Q: The target is a DUF86 domain-containing protein from Methanomicrobiales: MSEKRDLRIFLTDILNATDKIIRYNQEKDSSQNVSTDKDLEAIIYNLLVLGEATRSIPEDFREEHPEIPWKRMVGMRDKLIHQYWGMQQVTIWNTITRDIPDLREKIRKIIDNYSDRE

The starting design is a 65-residue minibinder: SSEMEKIIEAIVKRKIKEAGVDKFSPKEKSKIMQDVIAELEKLYGEVSDEMILAIMRLMRKYLNQ

Modelled complex:
């Protein structure tokens, strides 16, 4: 019972982080690239939050949902550390514009299904 | 905190100075960031996400990026 409630909290944290990333990107997206201003910093912070929340998701739950790129999400902190400076902004941009919206939809469906079971 | 950011700033400045003078490739910037993280891990045991953001911000400031 408390493990299932905790799981819902972590899934919600992931969903909220994806919502924030999408919102911040839309508010500043006057160009093809993410700028180096406060909006970029907020986007990076929420990518880190997403990774941390994912590390709290139990392995057996992750195995039930292979449609979610769990390994990539867990590795987000290391990806940013190694690639922020050497990474072309295209790679970060693809994560923000393609991967994050797709993840958001998948997480929302999981949360909706999880709520129906309870 | 202001105190933690001052400590991070001092480490960032020192690591940039130790690495070289003028030209920092993306690979060299990544190495500097990893070296700053390693030192902070020695001092505090772990490096929080907020500390990571501070490192990025301070490196941008001192590398003119």
């Amino acid at each position: 019972m408390s493990e299932k409630r905790d799981l819902r909290i972590f899934l919600t944290d992931i969903l909220n982080a994806t919502d924030k990333i999408i919102r911040y990107n839309q508010e500043k997206d006057s160009s093809q690239n993410v700028s180096t201003d406060k909006d970029l910093e907020a986007i990076i912070y929420n990518l880190l939050v997403l990774g941390e929340a994912t590390r709290s998701i139990p392995e057996d739950f992750r195995e039930e949902h292979p449609e979610i790129p769990w390994k990539r999400m867990v590795g987000m902190r290391d990806k940013l550390i190694h690639q922020y400076w050497g990474m072309q902004q295209v790679t970060i941009w693809n994560t923000i514009t393609r991967d994050i919206p797709d993840l958001r939809e998948k997480i929302r469906k999981i949360i909706d299904n999880y709520s129906d079971r309870e | 905190s202001s105190e933690m950011e001052k400590i991070i700033e001092a480490i960032v400045k020192r690591k940039i100075k130790e690495a070289g003078v003028d030209k920092f490739s993306p690979k060299e910037k990544s190495k500097i960031m990893q070296d700053v993280i390693a030192e902070l891990e020695k001092l505090y045991g772990e490096v929080s996400d907020e500390m990571i953001l501070a490192i990025m911000r301070l490196m941008r400031k001192y590398l003119n990026q």

How does it sit?

A: Its second helix lies against the target's Ile81, His82 and Trp85. Its third covers the target's Ile44, Tyr45, Leu48 and Tyr84, with salt bridges to Glu41 and Arg77. All structures and binding outcomes here are computed, not measured.

Q: Each step builds on the best design so far, the reference. Does Ser48Trp enhance binding?

A: No, predicted binding is about the same, so the reference stays. This loop serine only grazes the target's Arg77, and the much larger tryptophan does no more.

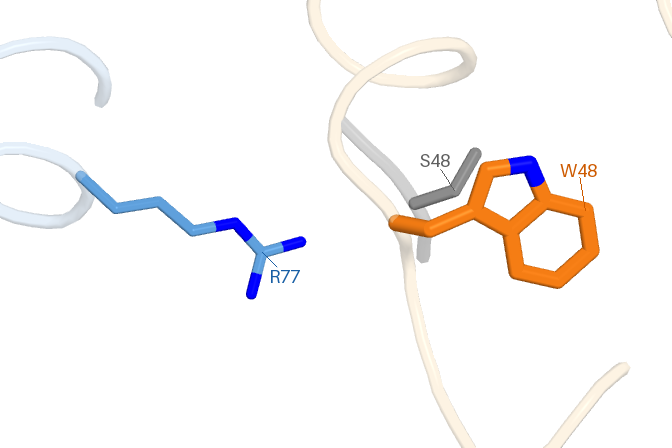
Ser48Trp near Arg77, with the old side chain gray, the new one orange and target residues blue. Here and below, any dashes link polar atoms that lie close in one sampled model; a bond that most other predictions lack is treated as absent in the text.

Q: Would you keep or drop Ser30Phe, Leu53Tyr and Arg57Asn?

A: Drop them; predicted binding suffers badly. In the reference, Ser30 hydrogen-bonds to the target's His82 backbone, Leu53 rests on its Ile44, Tyr45 and Leu48, and Arg57 pairs with its Glu41. Added bulk or lost charge could hurt, but the variant cannot be placed reliably.

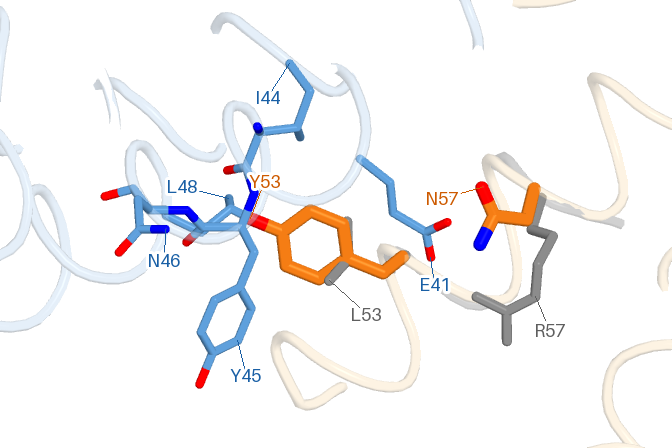
Leu53Tyr and Arg57Asn laid onto the earlier pose, by target Glu41, Ile44, Tyr45 and Leu48.

Q: True or false: with Met33Tyr, Leu53Phe and Met59Phe, binding falls below the reference's.

A: True, far below in the prediction. Both methionines lean on the target's Trp85, and Leu53 on its hydrophobic patch. Rigid rings may fit these places poorly, though no dependable pose emerges to show it.

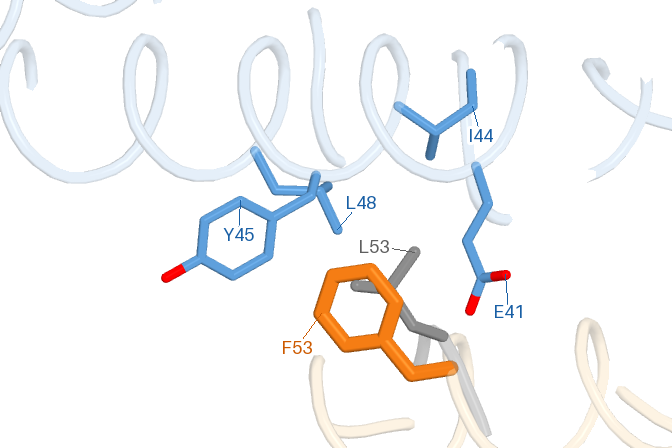
Leu53Phe beside target Glu41, Ile44, Tyr45 and Leu48.

Q: Do Ser30Thr, Gln34Glu and Leu53Asn enhance binding?

A: No, they sharply reduce predicted binding and leave the pose uncertain. Ser30 and Gln34 both meet the target's His82 in the reference. Putting polar asparagine on the hydrophobic patch may be costly, but no swap is isolated.

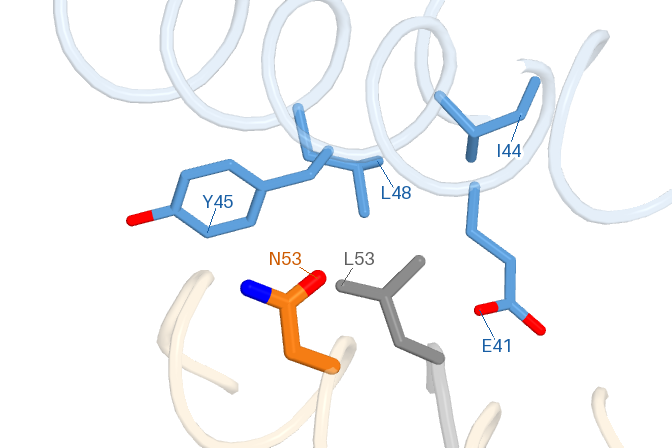
Leu53Asn beside target Glu41, Ile44, Tyr45 and Leu48.

Q: Would you keep or drop Ile52Val?

A: Either way; predicted binding hardly shifts, and the reference stands. In the third helix, isoleucine touches the target's Arg77 and Ile81, while valine touches its Leu48 and Ile81. Contacts around target Glu41 rearrange too. A slightly smaller hydrophobic residue seems tolerated.

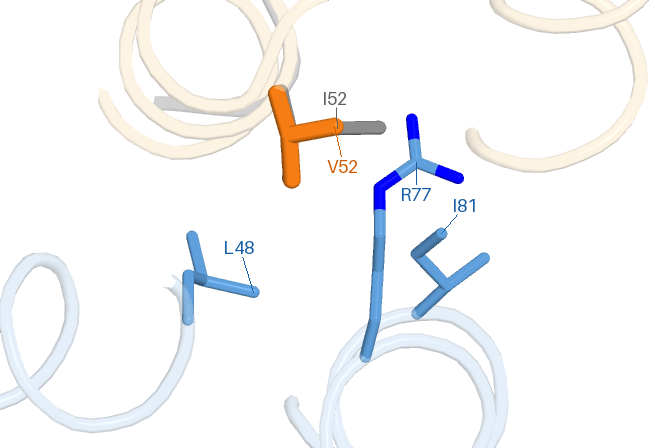
Ile52Val among target Leu48, Arg77 and Ile81.

Q: True or false: with Lys29Tyr, the binder no longer binds as well.

A: True, it is predicted to bind less well. Lys29, in the second helix, lies against the target's Trp85. Its flexible chain may suit that ring better than tyrosine does, but the variant's placement is too uncertain to tell.

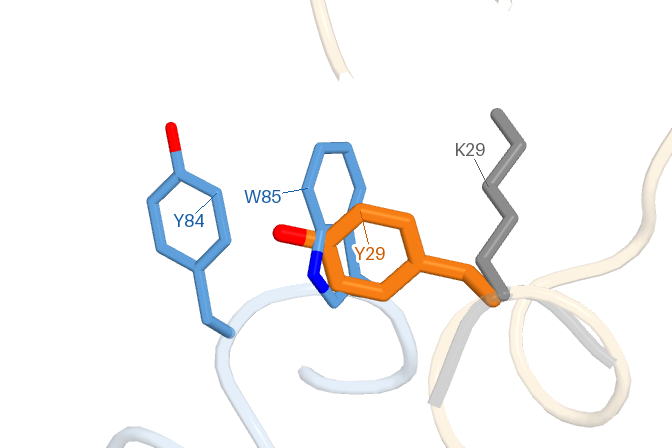
Lys29Tyr laid onto the earlier pose, by target Tyr84 and Trp85.

Q: Do Met33Ile, Ile37Tyr and Leu53Ala enhance binding?

A: No, predicted binding drops steeply. The original residues cover the target's Trp85, Ile81 and hydrophobic patch, respectively. Tyrosine might crowd Ile81 and alanine might leave a gap, although there is no trustworthy pose to check.

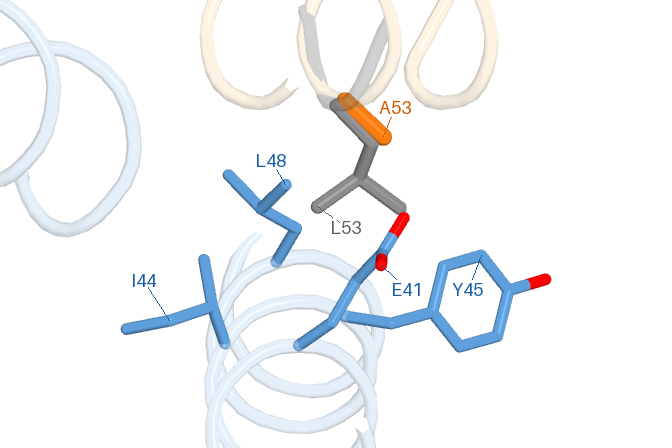
Leu53Ala laid onto the earlier pose, by target Ile44, Tyr45 and Leu48.

Q: Would you keep or drop Ile52Lys?

A: Drop it; modelled binding suffers greatly, with no clear docking position. Isoleucine sits against the target's Arg77 and Ile81. Unlike valine, lysine would bring a positive charge beside that arginine and onto a greasy surface, a likely cause.

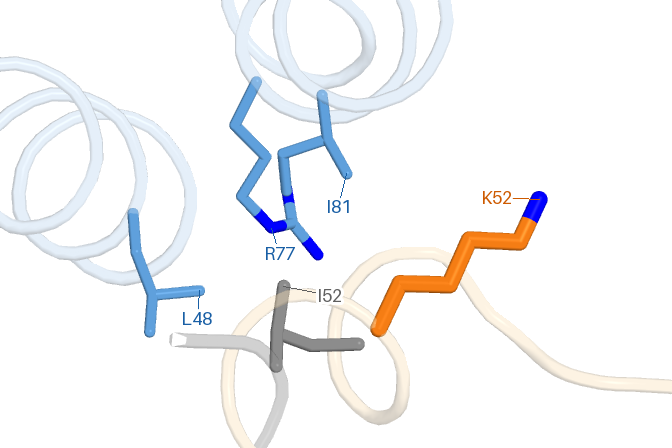
Ile52Lys among target Leu48, Arg77 and Ile81.

Q: True or false: Asp49Ala weakens binding.

A: False; it is predicted to bind better and becomes the reference. Asp49, early in the third helix, touches the target's Leu48 and pairs with its Arg77, but sits near its negative Glu52. Alanine nestles against target Tyr45 and Leu48, and its backbone hydrogen-bonds to Glu52. Relieving repulsion plausibly outweighs the lost salt bridge, especially as the binder's own Glu41 now pairs with Arg77.

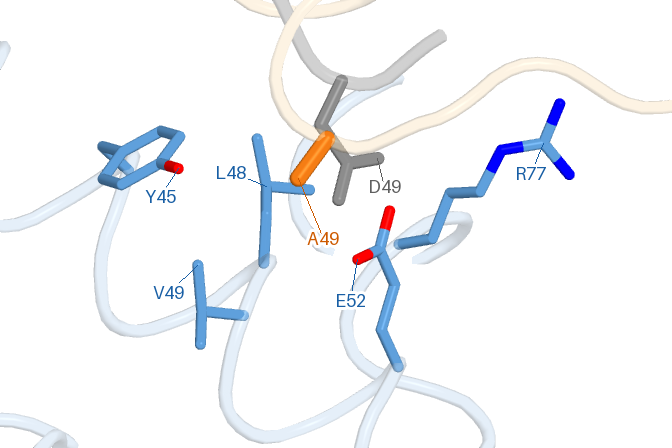
Asp49Ala among target Tyr45, Leu48, Glu52 and Arg77.

Q: Do Val47Ile, Ala49Val and Met59Gly enhance binding?

A: No, they reduce predicted binding. Ile47 gains a backbone hydrogen bond to the target's Arg77, but the binder's Val49 lacks alanine's bond to target Glu52. Glycine all but abandons target Trp85 and may also loosen the helix.

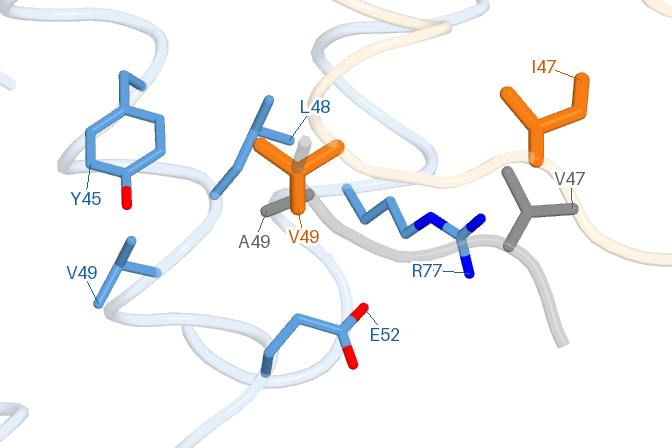
Ala49Val and Val47Ile near target Tyr45, Leu48, Glu52 and Arg77.

Q: Would you keep or drop Pro26Leu, Gln34Leu and Arg57Glu?

A: Drop them; computed binding suffers heavily. Leu34 adds contact with the target's His82, but Leu26 loses most of proline's contact with its Trp85 and Gly86. Arg57Glu replaces the salt bridge to target Glu41 with a like charge that scarcely reaches it, a probable contributor.

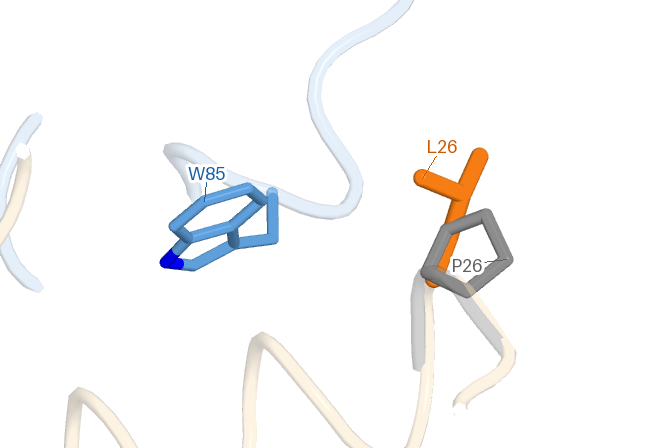
Pro26Leu by target Trp85, with the old binder laid onto the new pose.

Q: True or false: with Phe24Tyr, Gln34Arg and Leu53Val, the binder falls behind the reference.

A: False; predicted binding improves, and all three carry forward. Loop position 24 has no lasting target contact either way, and Arg34 only brushes the target's Ile81, where glutamine rested. Valine keeps leucine's contacts with target Glu41 and Tyr45, while binder Val47 gains a backbone hydrogen bond to target Arg77. The contacts don't clearly explain the gain.

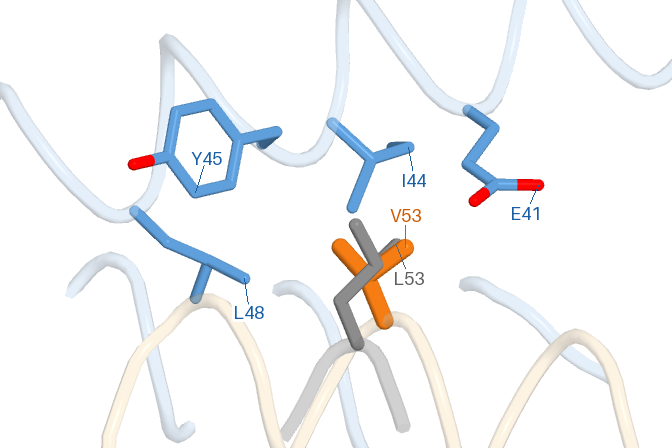
Leu53Val beside target Glu41, Ile44, Tyr45 and Leu48.

Q: Do Lys6Arg, Met33Gln and Ile55Thr enhance binding?

A: Yes, they enhance predicted binding, making this the reference. Met33 simply lies against the target's Ile81 and Trp85. Glutamine stays against Trp85 and hydrogen-bonds to it and to the target backbone at Leu80 and Ile81. Its amide, both donor and acceptor, is the likeliest explanation, since positions 6 and 55 make no steady contact, but the step doesn't isolate it.

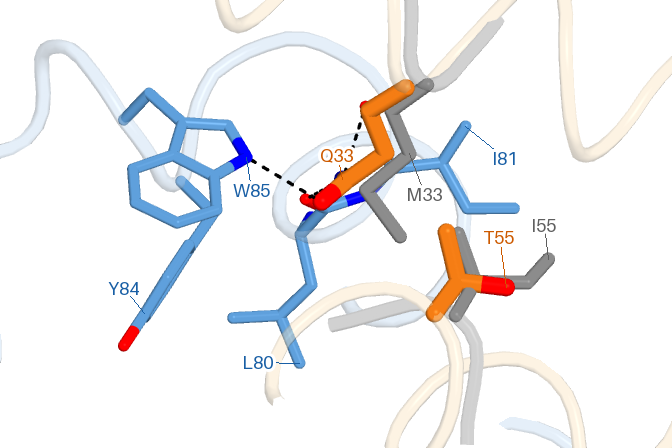
Met33Gln and Ile55Thr, with target Leu80, Ile81, Tyr84 and Trp85.

Q: Would you keep or drop Ala49Ile, Arg57Tyr and Met59Phe?

A: Drop them; predicted binding is much weaker. Isoleucine extends alanine's contacts to the target's Val49 and Glu52, and phenylalanine stays on its Trp85. Tyrosine still touches target Glu41 but cannot form arginine's salt bridge, a loss that may outweigh the added contact.

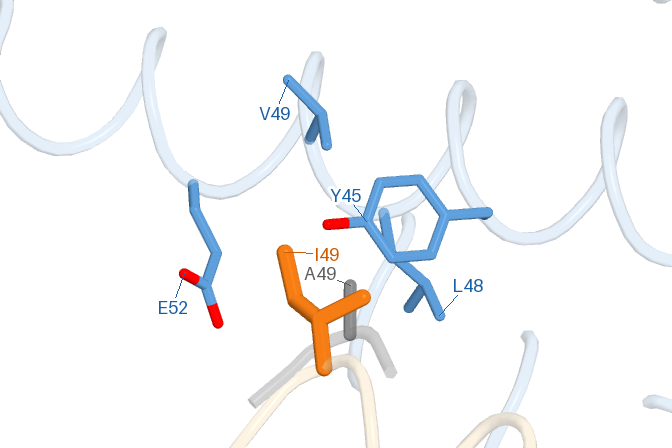
Ala49Ile among target Tyr45, Leu48, Val49 and Glu52.

Q: True or false: with Pro26Ile, Arg57Glu and Arg60Met, the binder no longer binds as well.

A: True, by a wide predicted margin. Ile26 and Met60 both settle on the target's Trp85, but Arg60's contact with target Asp37 and hydrogen bond to Tyr84 disappear. Glu57 puts negative charge beside target Glu41. This acidic edge seems to prefer the arginines.

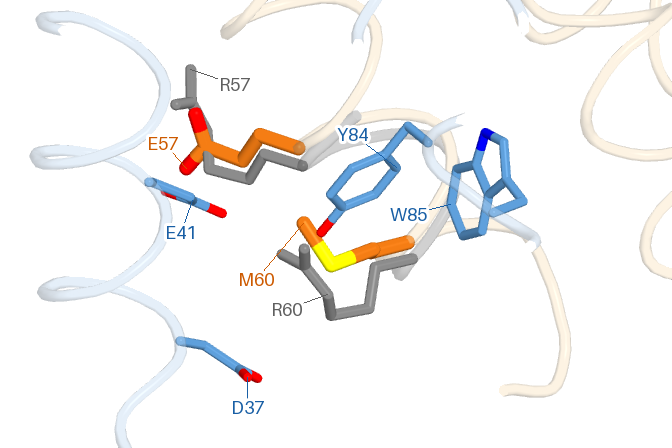
Arg60Met and Arg57Glu near target Asp37, Glu41, Tyr84 and Trp85.

Q: Do Gln33Ser, Lys42Glu and Met59Gln enhance binding?

A: No, modelled binding declines. Serine keeps a hydrogen bond to the target's Trp85 but loses those to its Leu80 and Ile81 backbone, probably for lack of reach. Gln59 still lies on Trp85, and position 42 has no steady contact before or after.

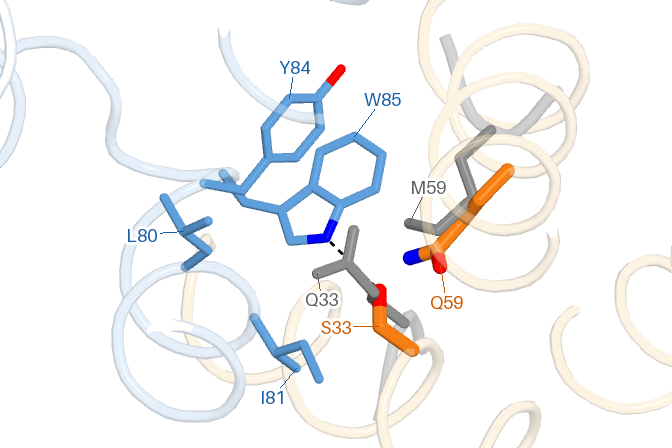
Gln33Ser and Met59Gln near target Leu80, Ile81 and Trp85.

Q: Would you keep or drop Lys29Arg, Gln33Ser and Arg57Tyr?

A: Drop them; predicted binding suffers severely. Arg29 preserves lysine's contact with the target's Trp85, but Ser33 makes none of glutamine's hydrogen bonds, and Tyr57 gives up the salt bridge to target Glu41. Losing both polar anchors could account for the decline.

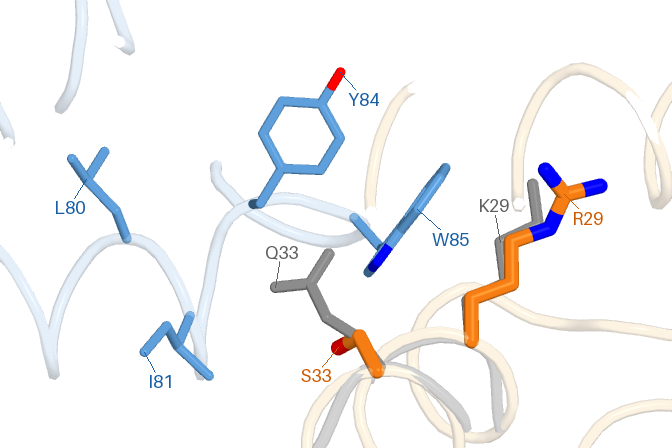
Gln33Ser and Lys29Arg near target Leu80, Ile81 and Trp85.

Q: Which design is best overall?

A: The one carrying Lys6Arg, Phe24Tyr, Met33Gln, Gln34Arg, Asp49Ala, Leu53Val and Ile55Thr. It is predicted to bind far better than the start, with a confidently modelled interface.

Its sequence is: SSEMERIIEAIVKRKIKEAGVDKYSPKEKSKIQRDVIAELEKLYGEVSAEMIVATMRLMRKYLNQ

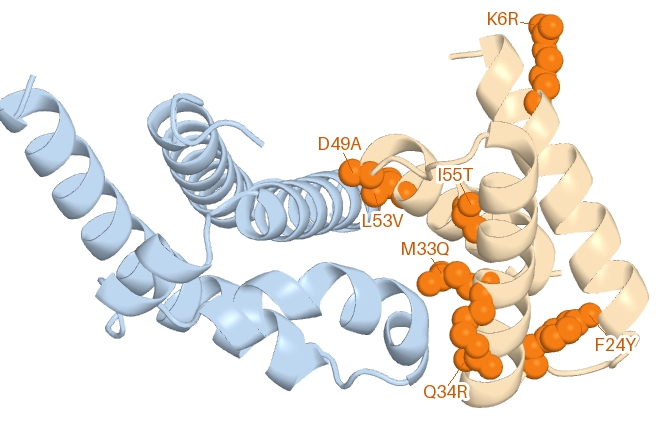
The final complex, with the target pale blue, the binder pale orange and side chains changed from the start as orange spheres.

Q: What does this target want from a binder?

A: The predictions favor a compact hydrophobic core: the binder's Ala49, Ile52, Val53 and Met56 against the target's Ile44, Tyr45, Leu48 and Ile81, with binder Ile37 also on Ile81. Around the target's Trp85, they favor the flexible Lys29 and Met59, plus Gln33, long enough to hydrogen-bond to the nearby backbone. At the acidic edge, they favor Arg57 facing target Glu41, and Arg60 reaching target Asp37 and Tyr84.

Single swaps argue against aspartate at binder position 49, lysine at 52 and tyrosine at 29. Less directly, because the swaps come in groups, the predictions discourage aromatic or polar residues at 53, shortening Gln33 to serine, and removing the positive charge at 57.